A phenylalanine on a surface loop stands out in this site on a bacterial copper chaperone, alongside a cysteine-proline-serine-cysteine stretch and several charged side chains. The binder is an antibody Fv, numbered sequentially along each chain.

Target: MTAPATLKNTTLRSDEFTCPSCVAKIENKLNGLDGVENAEVKFSSGRILITHDPQKVSVRDLVTAVAEVGYTAKPSAI

Starting design: VH: EVQLVQSGAEVKKPGASVKVSCKASGYTSTDAIMHWVRQAPGQGLEWIGYIRPDSGRATYRRKFQGRVTMTADTSTSTVYMELSSLRSEDTAVYYCARHDYYHETGSYVEYWGQGTLVTVSS VL: DVQVTQSPSSLSASVGDRVTITCRSSQSLLHSDGNKVLSWYLHKPGKAPQLLIYEASNRASGVPDRFSGSGSGTDFTLTISSLQPEDFATYYCQQHYGSSSTFGQGTKVEIK

Predicted complex (target, then binder):
Amino acid sequence: MTAPATLKNTTLRSDEFTCPSCVAKIENKLNGLDGVENAEVKFSSGRILITHDPQKVSVRDLVTAVAEVGYTAKPSAI
Amino acid sequence: EVQLVQSGAEVKKPGASVKVSCKASGYTSTDAIMHWVRQAPGQGLEWIGYIRPDSGRATYRRKFQGRVTMTADTSTSTVYMELSSLRSEDTAVYYCARHDYYHETGSYVEYWGQGTLVTVSS
Amino acid sequence: DVQVTQSPSSLSASVGDRVTITCRSSQSLLHSDGNKVLSWYLHKPGKAPQLLIYEASNRASGVPDRFSGSGSGTDFTLTISSLQPEDFATYYCQQHYGSSSTFGQGTKVEIK
């Protein structure tokens, strides 16, 4: 029996994704992780907006996942 | 569909600056990055850099670093490229290019402006 | 910067011919996710460039089937399976590895 998830909104930022379809690849990687409810890339600002259960997938895990796609992203306050 | 309209041709003297505008119109609900590319007479295409309009963050090719500034005005859907300390070799047609990603379909589309001739002559 | 070099610099062909243009990169353009950050453009005098192929092999919207791209690592190919009158133009490859980009020197396709 697990308690209801407490979801966190995390923003990552990167200046590295400029390729035509990089948005979909990052979103697909993150949305495929257990504990991610939604991930959306804002191509026009270089931000990745993620709603997740931090007990299943931490901010560090999110950064690692983006790095596995080939991009360096860092946590951002906004 | 998005249309990009650039400012008109410019004639400048060496040492001056030029600022070219690129206004996007039409359906603009998609995410985009704006690139700038130029072509000097008799030469191939040359990438200058890009700007993310919503953050205002830009990246420039090293050879232009220090002479180029890109800015965006999201309220008018316009981006600008300013090139300073102009030389005769900066004579070229300058293009803006919008790289759109459509989240709903996963589609990628590029839109290009009509080009702006900048002539640098004594 | 990563350099890309096209071959040939120019070619003459007839309508209906198969045309092959190559682009060689000074370093691999393959990311760990399989993304091959190479594009192909068509450019005619007095007109803006037109995207044909992105990520090595994906046709851009509205681009006819006769255009195809292939390759990986450092060697990439644009193929026009049956050349049409509107295809006489200059073709450019472009790499976008990391945060910078370069174009090849171009390949002019002329009517024989």

All structures and binding changes here are computed by a model, not measured. At the start, heavy-chain Asp31 and Ile33 rest against target Phe43, CDR-H2 covers target Ser44 to Gly46, and the light chain meets target Pro20, Ser21 and Lys25. Each step modifies the parent, meaning the best design so far, which is replaced only by a variant predicted to bind better.

Problem 1. What does heavy-chain Ile33→Trp/Pro53→Tyr/Ser55→Asn do in CDR-H1 and CDR-H2?

Solution. It is predicted to impair binding greatly. The isoleucine lies against target Thr18 and Phe43, the proline grazes Ser44, and the serine meets Ser45. The variant cannot be placed reliably, so crowding by three larger side chains is only a guess.

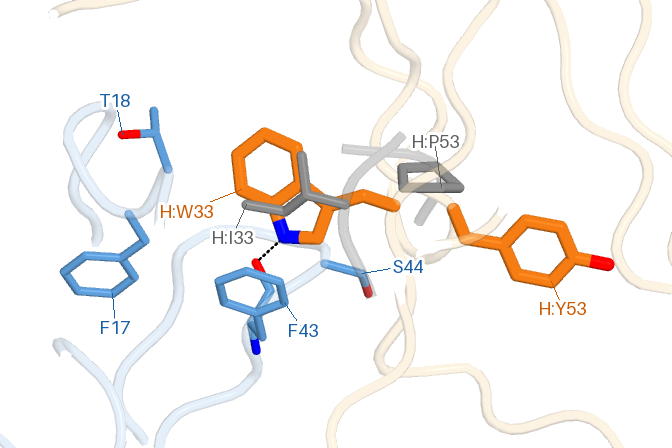
Heavy-chain Ile33→Trp/Pro53→Tyr near target Thr18, Phe43 and Ser44, with old side chains gray, new ones orange and target residues blue. These views use one predicted model apiece and draw its polar contacts as dashes; the text goes by what most predictions agree on, which may be fewer bonds.

Problem 2. How does heavy-chain Arg52→Lys/His103→Arg/Val109→Thr fare in CDR-H2 and CDR-H3?

Solution. The variant is predicted to bind far worse. The parent's arginine hydrogen-bonds to the target backbone at Phe17 and Phe43, its histidine bonds to Glu27 and the Val41 backbone, and its valine has no lasting contact. Lysine may bridge backbone groups less well, but no dependable structure confirms this.

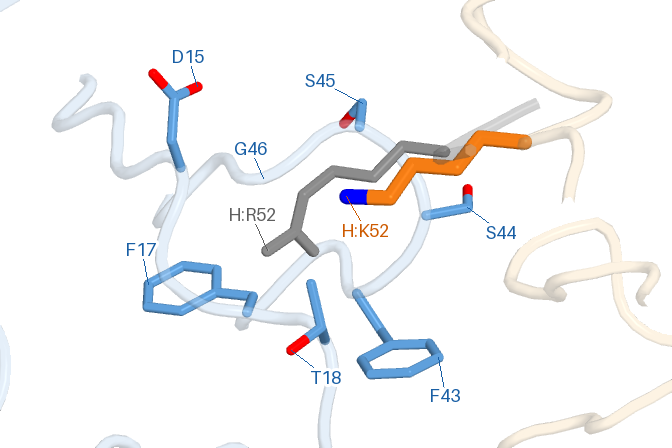
Heavy-chain Arg52→Lys near target Phe17 and Phe43.

Problem 3. What follows from heavy-chain Ala32→Tyr/His99→Leu, in CDR-H1 and CDR-H3?

Solution. The pair is predicted to improve binding and is carried forward. Histidine only brushes target Phe43, whereas leucine packs against it, as heavy-chain Tyr108 now does too. The new tyrosine, like the alanine, scarcely reaches the target. Heavy-chain Asp54 trades a hydrogen bond with target Ser44 for a salt bridge with Arg47. Better nonpolar cover for the phenyl ring is a plausible cause, although neither substitution is tested alone.

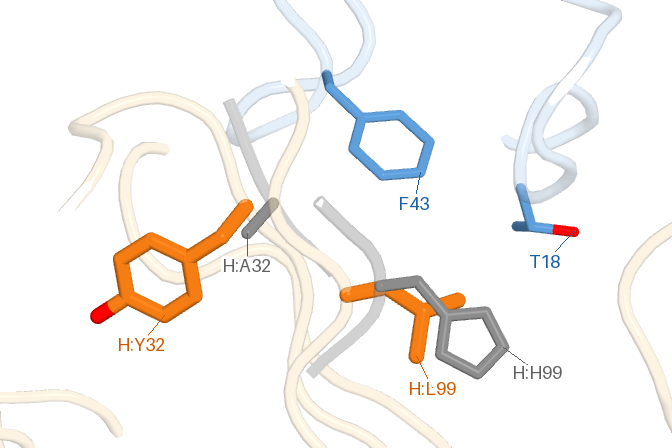
Heavy-chain Ala32→Tyr/His99→Leu near target Thr18 and Phe43.

Problem 4. What happens with heavy-chain Pro53→Tyr/Tyr108→Gln and, in CDR-L1, light-chain Asp33→Gln?

Solution. This step is predicted to impair binding severely. Heavy-chain Tyr108 covers target Cys19, Pro20 and Phe43, while glutamine keeps only Pro20. The light-chain substitution exchanges a salt bridge to target Lys25 and a hydrogen bond to Tyr71 for contacts with Glu68 and Val69. Heavy-chain position 53 still just grazes Ser44. Lost packing and lost charge pairing may both matter.

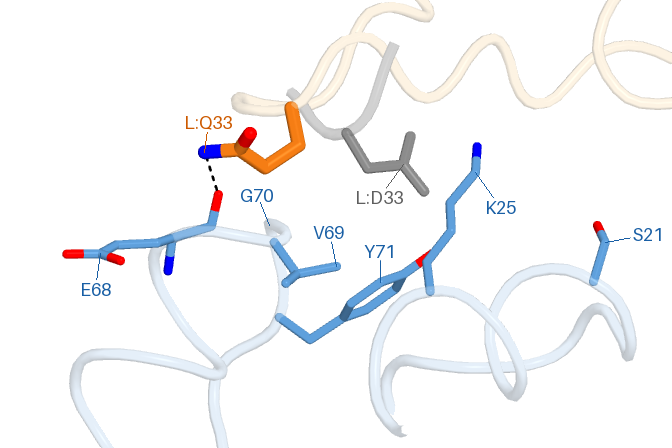
Light-chain Asp33→Gln near target Lys25, Glu68, Val69 and Tyr71.

Problem 5. Does heavy-chain Tyr101→Phe with light-chain His31→Tyr help or hurt?

Solution. Together they are predicted to impair binding sharply. The parent's CDR-H3 tyrosine touches target Val23 and Phe43, and its CDR-L1 histidine touches Gly70 and Tyr71. Both positions stay aromatic, yet no trustworthy complex emerges, leaving the loss unexplained.

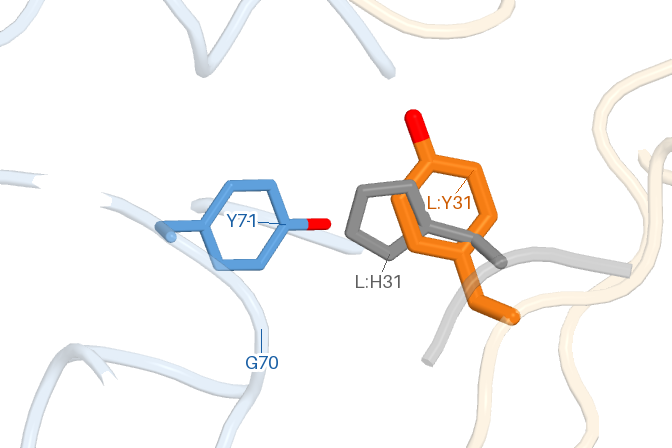
Light-chain His31→Tyr, overlaid on the parent's pose, near target Gly70 and Tyr71.

Problem 6. What is the effect of heavy-chain Arg52→Asn/Pro53→Asn/His103→Leu?

Solution. The design is predicted to bind much worse, and its placement is uncertain. Asparagine cannot reproduce the arginine's salt bridge to target Asp15, and leucine has no polar side-chain group to bond with the Val41 backbone. Either could contribute, as could losing the proline's restraint on the loop.

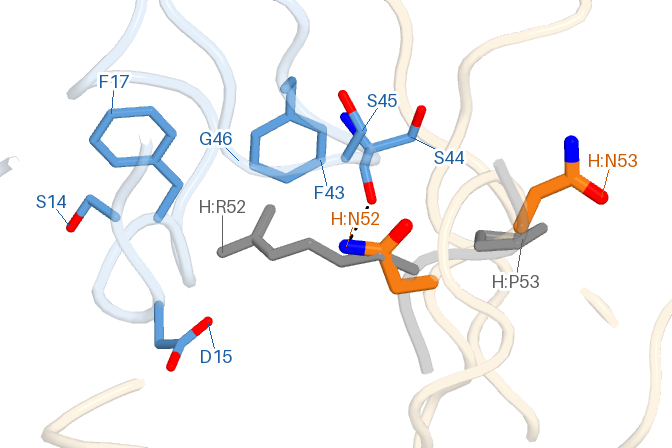
Heavy-chain Arg52→Asn/Pro53→Asn near target Asp15, Phe43 and Ser44.

Problem 7. Where does heavy-chain Tyr32→Ser/Arg57→Ile/His103→Tyr lead?

Solution. It is predicted to impair binding heavily. Isoleucine removes a positive charge near target Arg13, but also the salt bridge to Asp15. A bulkier ring replaces the histidine beside target Glu40 and Val41, and serine replaces a tyrosine with little contact. Without a reliable structure, these effects cannot be separated.

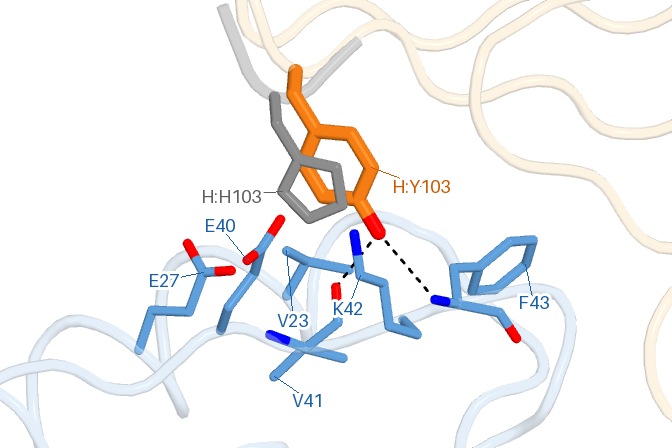
Heavy-chain His103→Tyr near target Glu27, Glu40 and Val41.

Problem 8. How does heavy-chain Ile33→Val/Arg52→Gln/His103→Arg compare with the parent?

Solution. It is predicted to bind better and becomes the parent. Heavy-chain Arg103 keeps the bond to the target's Val41 backbone and adds salt bridges to Glu27 and Glu40. Valine retains target Phe43 but releases Thr18, which heavy-chain His35 picks up. Glutamine gives up the old arginine's network, bonding to the target's Ser14 backbone and staying against Ser45.

A long, positive side chain seems to suit the two glutamates. However, the same substitution appears in step 2, so its companions evidently matter.

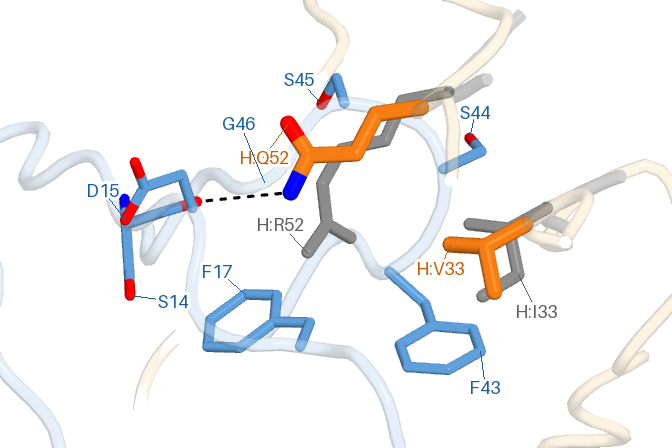
Heavy-chain Ile33→Val/Arg52→Gln near target Ser14, Phe43 and Ser45.

Problem 9. What comes of heavy-chain Leu99→Pro with light-chain Asp33→Asn/His96→Tyr?

Solution. The variant is predicted to bind far worse. In the parent, the leucine contacts target Cys19, Pro20 and Phe43, the aspartate touches Val69, and the CDR-L3 histidine engages Thr18 and Cys19. Proline might distort CDR-H3 and tyrosine might crowd its neighbours, but the new arrangement is unresolved.

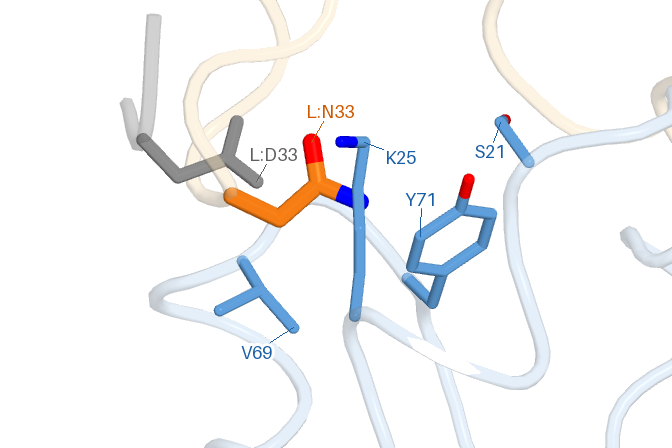
Light-chain Asp33→Asn, overlaid on the parent's pose, near target Lys25 and Val69.

Problem 10. What do heavy-chain Tyr32→Ala/Gln52→Arg and light-chain His31→Phe do together?

Solution. They are predicted to impair binding greatly. Arginine recovers its bonds to the target backbone at Phe17 and Phe43, but heavy-chain His35 loses target Thr18 and heavy-chain Tyr50 loses its bond to Phe17. Phenylalanine meets target Glu16 and Tyr71 instead of Gly70, while alanine stays marginal. One residue's added contacts may come at its neighbours' expense.

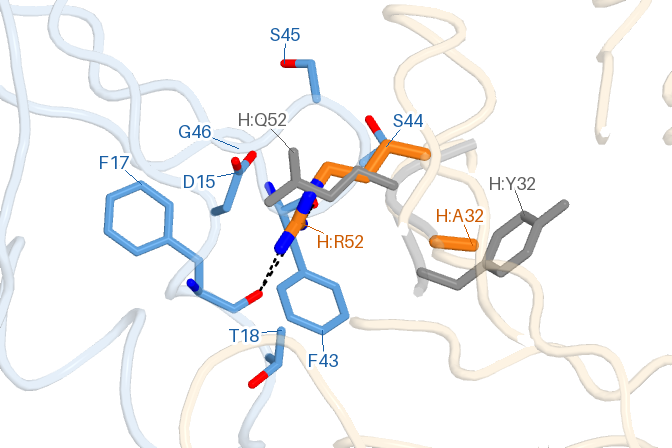
Heavy-chain Tyr32→Ala/Gln52→Arg near target Phe17, Thr18 and Phe43.

Problem 11. How does the design respond to heavy-chain Tyr32→Phe/Tyr108→Ile and light-chain Val37→Lys?

Solution. It is predicted to bind much worse. Isoleucine keeps target Pro20 and Ser21 but loses Val23 and Phe43, and heavy-chain Leu99 also leaves Phe43. The lysine gains a hydrogen bond to target Tyr71, and the new phenylalanine stays peripheral. Hydrophobicity alone seems no replacement for the reach of heavy-chain Tyr108.

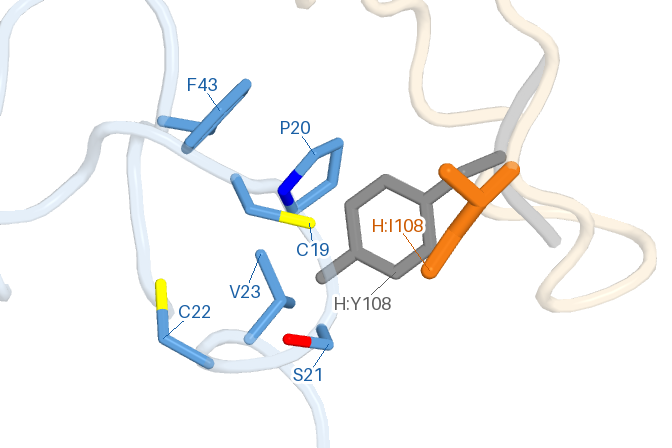
Heavy-chain Tyr108→Ile near target Pro20, Ser21, Val23 and Phe43.

Problem 12. What results from heavy-chain Asp54→Asn with light-chain Asp33→Asn/Asn35→Asp?

Solution. This step is predicted to impair binding. Heavy-chain Asn54 preserves the contacts with target Ser44 and Ser45. Light-chain Asn33 loosens from target Val69, while light-chain Asp35 gains a salt bridge to Lys25. These contacts do not readily explain the decline.

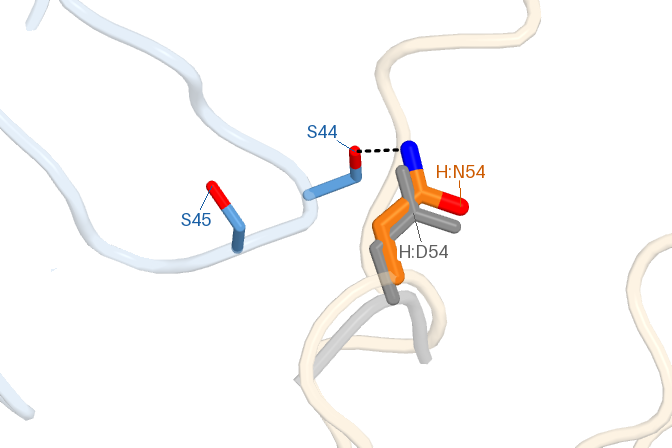
Heavy-chain Asp54→Asn near target Ser44 and Ser45.

Problem 13. What about heavy-chain Tyr32→Asn/Tyr50→Arg with light-chain Gly98→Asn in CDR-L3?

Solution. The combination is predicted to bind worse. Arginine keeps the bond to the target's Asp15 backbone but loses the ring's packing against Phe17 and Thr18, along with a bond to Phe17. The antibody shifts, bringing heavy-chain Asn32 against target Ser44 and pulling heavy-chain Asp31 off Phe43. The light-chain asparagine makes only glancing contact.

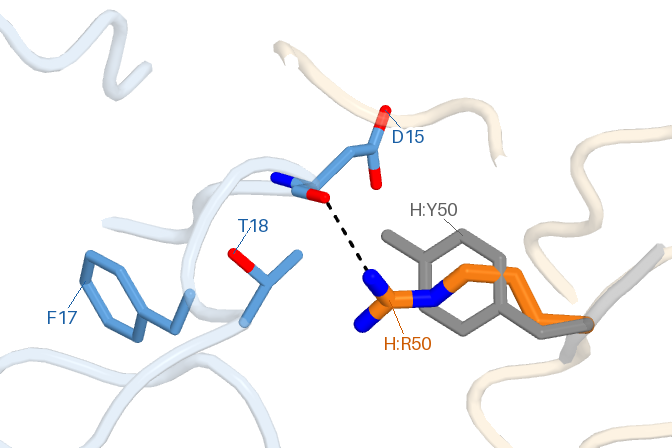
Heavy-chain Tyr50→Arg near target Asp15, Phe17 and Thr18, with the parent overlaid on the new pose.

Problem 14. Is heavy-chain Arg57→Glu/Tyr101→Leu/Tyr108→Leu a gain or a loss?

Solution. It is predicted to impair binding severely. Glutamate could in principle pair with target Arg13, but finds no stable partner. Heavy-chain Leu101 adds target Pro20 and Phe43, while heavy-chain Leu108 loses Ser21 and Val23, including a backbone hydrogen bond. The antibody also moves, so the cause may extend beyond these positions.

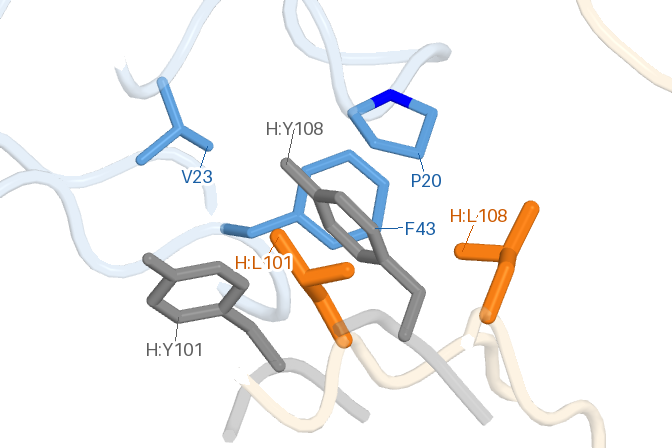
Heavy-chain Tyr101→Leu/Tyr108→Leu near target Pro20, Val23 and Phe43, with the parent overlaid on the new pose.

Problem 15. What happens with heavy-chain Val109→Thr and light-chain His31→Tyr/Lys36→Asn?

Solution. The step is predicted to improve binding, and all three substitutions are kept. Tyrosine stays against target Gly70 and adds a hydrogen bond to its backbone. The other two positions have no persistent contact before or after. Light-chain Asp33 gains a salt bridge to target Lys25, and light-chain Glu55 a hydrogen bond to Ser21. The light chain may be better seated, though step 5 shows that this tyrosine guarantees nothing.

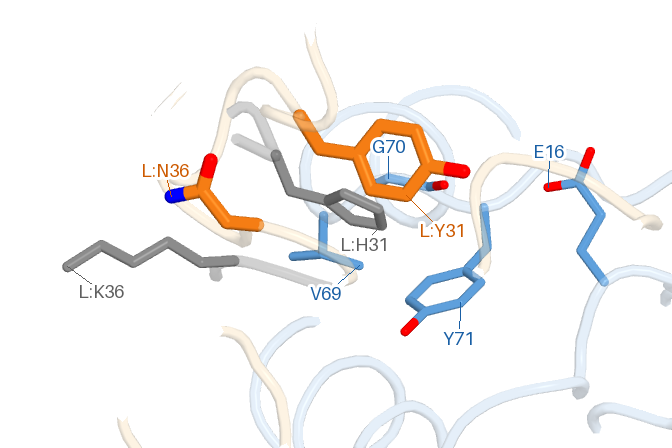
Light-chain His31→Tyr/Lys36→Asn near target Val69, Gly70 and Tyr71.

Problem 16. How does heavy-chain Gln52→Ala fare with light-chain Tyr31→His/Asp33→Asn?

Solution. The variant is predicted to bind far worse. Alanine loses the bond to the target's Ser14 backbone, histidine the bond to Gly70, and asparagine the salt bridge to Lys25. In the shifted complex both light-chain residues meet target Tyr71, which apparently does not compensate.

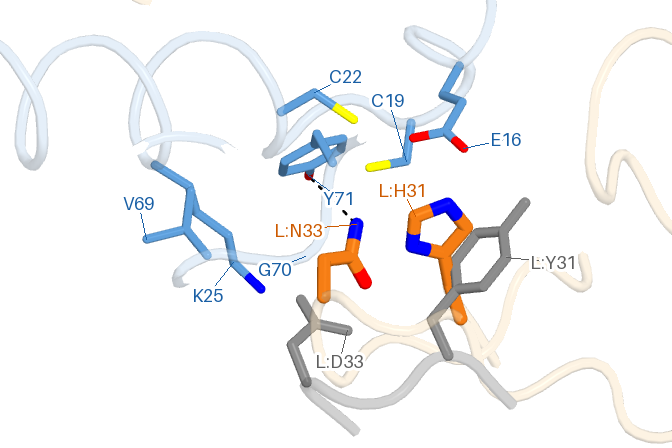
Light-chain Tyr31→His/Asp33→Asn near target Lys25, Gly70 and Tyr71, with the parent overlaid on the new pose.

Problem 17. What does heavy-chain Pro53→Leu/Tyr101→Trp bring?

Solution. The pair is predicted to impair binding greatly. The parent's proline rests against target Ser44, and its tyrosine against Val23 and Phe43. A looser CDR-H2 or an oversized ring could be responsible, but the modelled complex is too uncertain to tell.

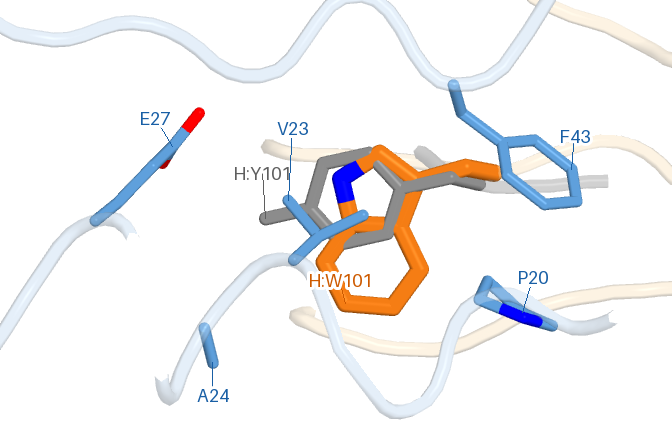
Heavy-chain Tyr101→Trp near target Val23 and Phe43.

The best design overall comes from step 15. It carries heavy-chain Ala32→Tyr/Ile33→Val/Arg52→Gln/His99→Leu/His103→Arg/Val109→Thr and light-chain His31→Tyr/Lys36→Asn. It is predicted to bind far better than the start, with moderate confidence in the modelled interface.

Final design: VH: EVQLVQSGAEVKKPGASVKVSCKASGYTSTDYVMHWVRQAPGQGLEWIGYIQPDSGRATYRRKFQGRVTMTADTSTSTVYMELSSLRSEDTAVYYCARLDYYRETGSYTEYWGQGTLVTVSS VL: DVQVTQSPSSLSASVGDRVTITCRSSQSLLYSDGNNVLSWYLHKPGKAPQLLIYEASNRASGVPDRFSGSGSGTDFTLTISSLQPEDFATYYCQQHYGSSSTFGQGTKVEIK

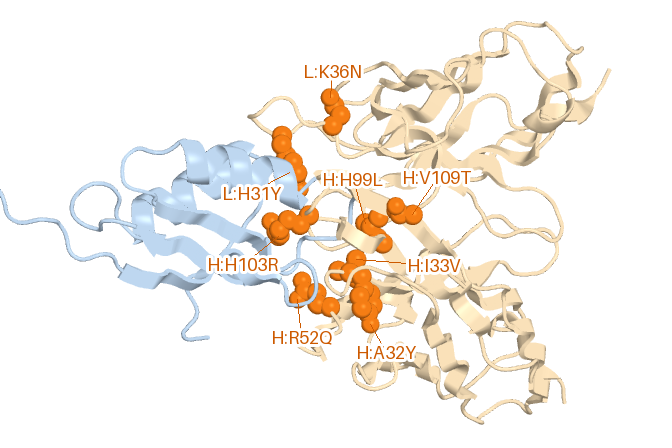
The final complex, with the target pale blue, the binder pale orange and side chains that differ from the start as orange spheres.

The predictions favor nonpolar cover for target Phe43, Pro20 and Val23, shared among heavy-chain Val33, Leu99, Tyr101 and Tyr108. Around that patch they favor complementary charges: heavy-chain Arg103 for target Glu27 and Glu40, heavy-chain Arg57 for target Asp15, and light-chain Asp33 for target Lys25. They also favor hydrogen-bonding partners for the target's backbone, with heavy-chain His35, Tyr50 and Gln52 along Ser14 to Thr18, heavy-chain Asp31 and Asp54 around Ser44, and light-chain Tyr31 at Gly70.

They disfavor designs that replace the heavy-chain tyrosines at 50, 101 or 108, replace heavy-chain Pro53, or neutralize light-chain Asp33. Every substitution is tested in company, so these preferences describe combinations and remain inferences for any single position.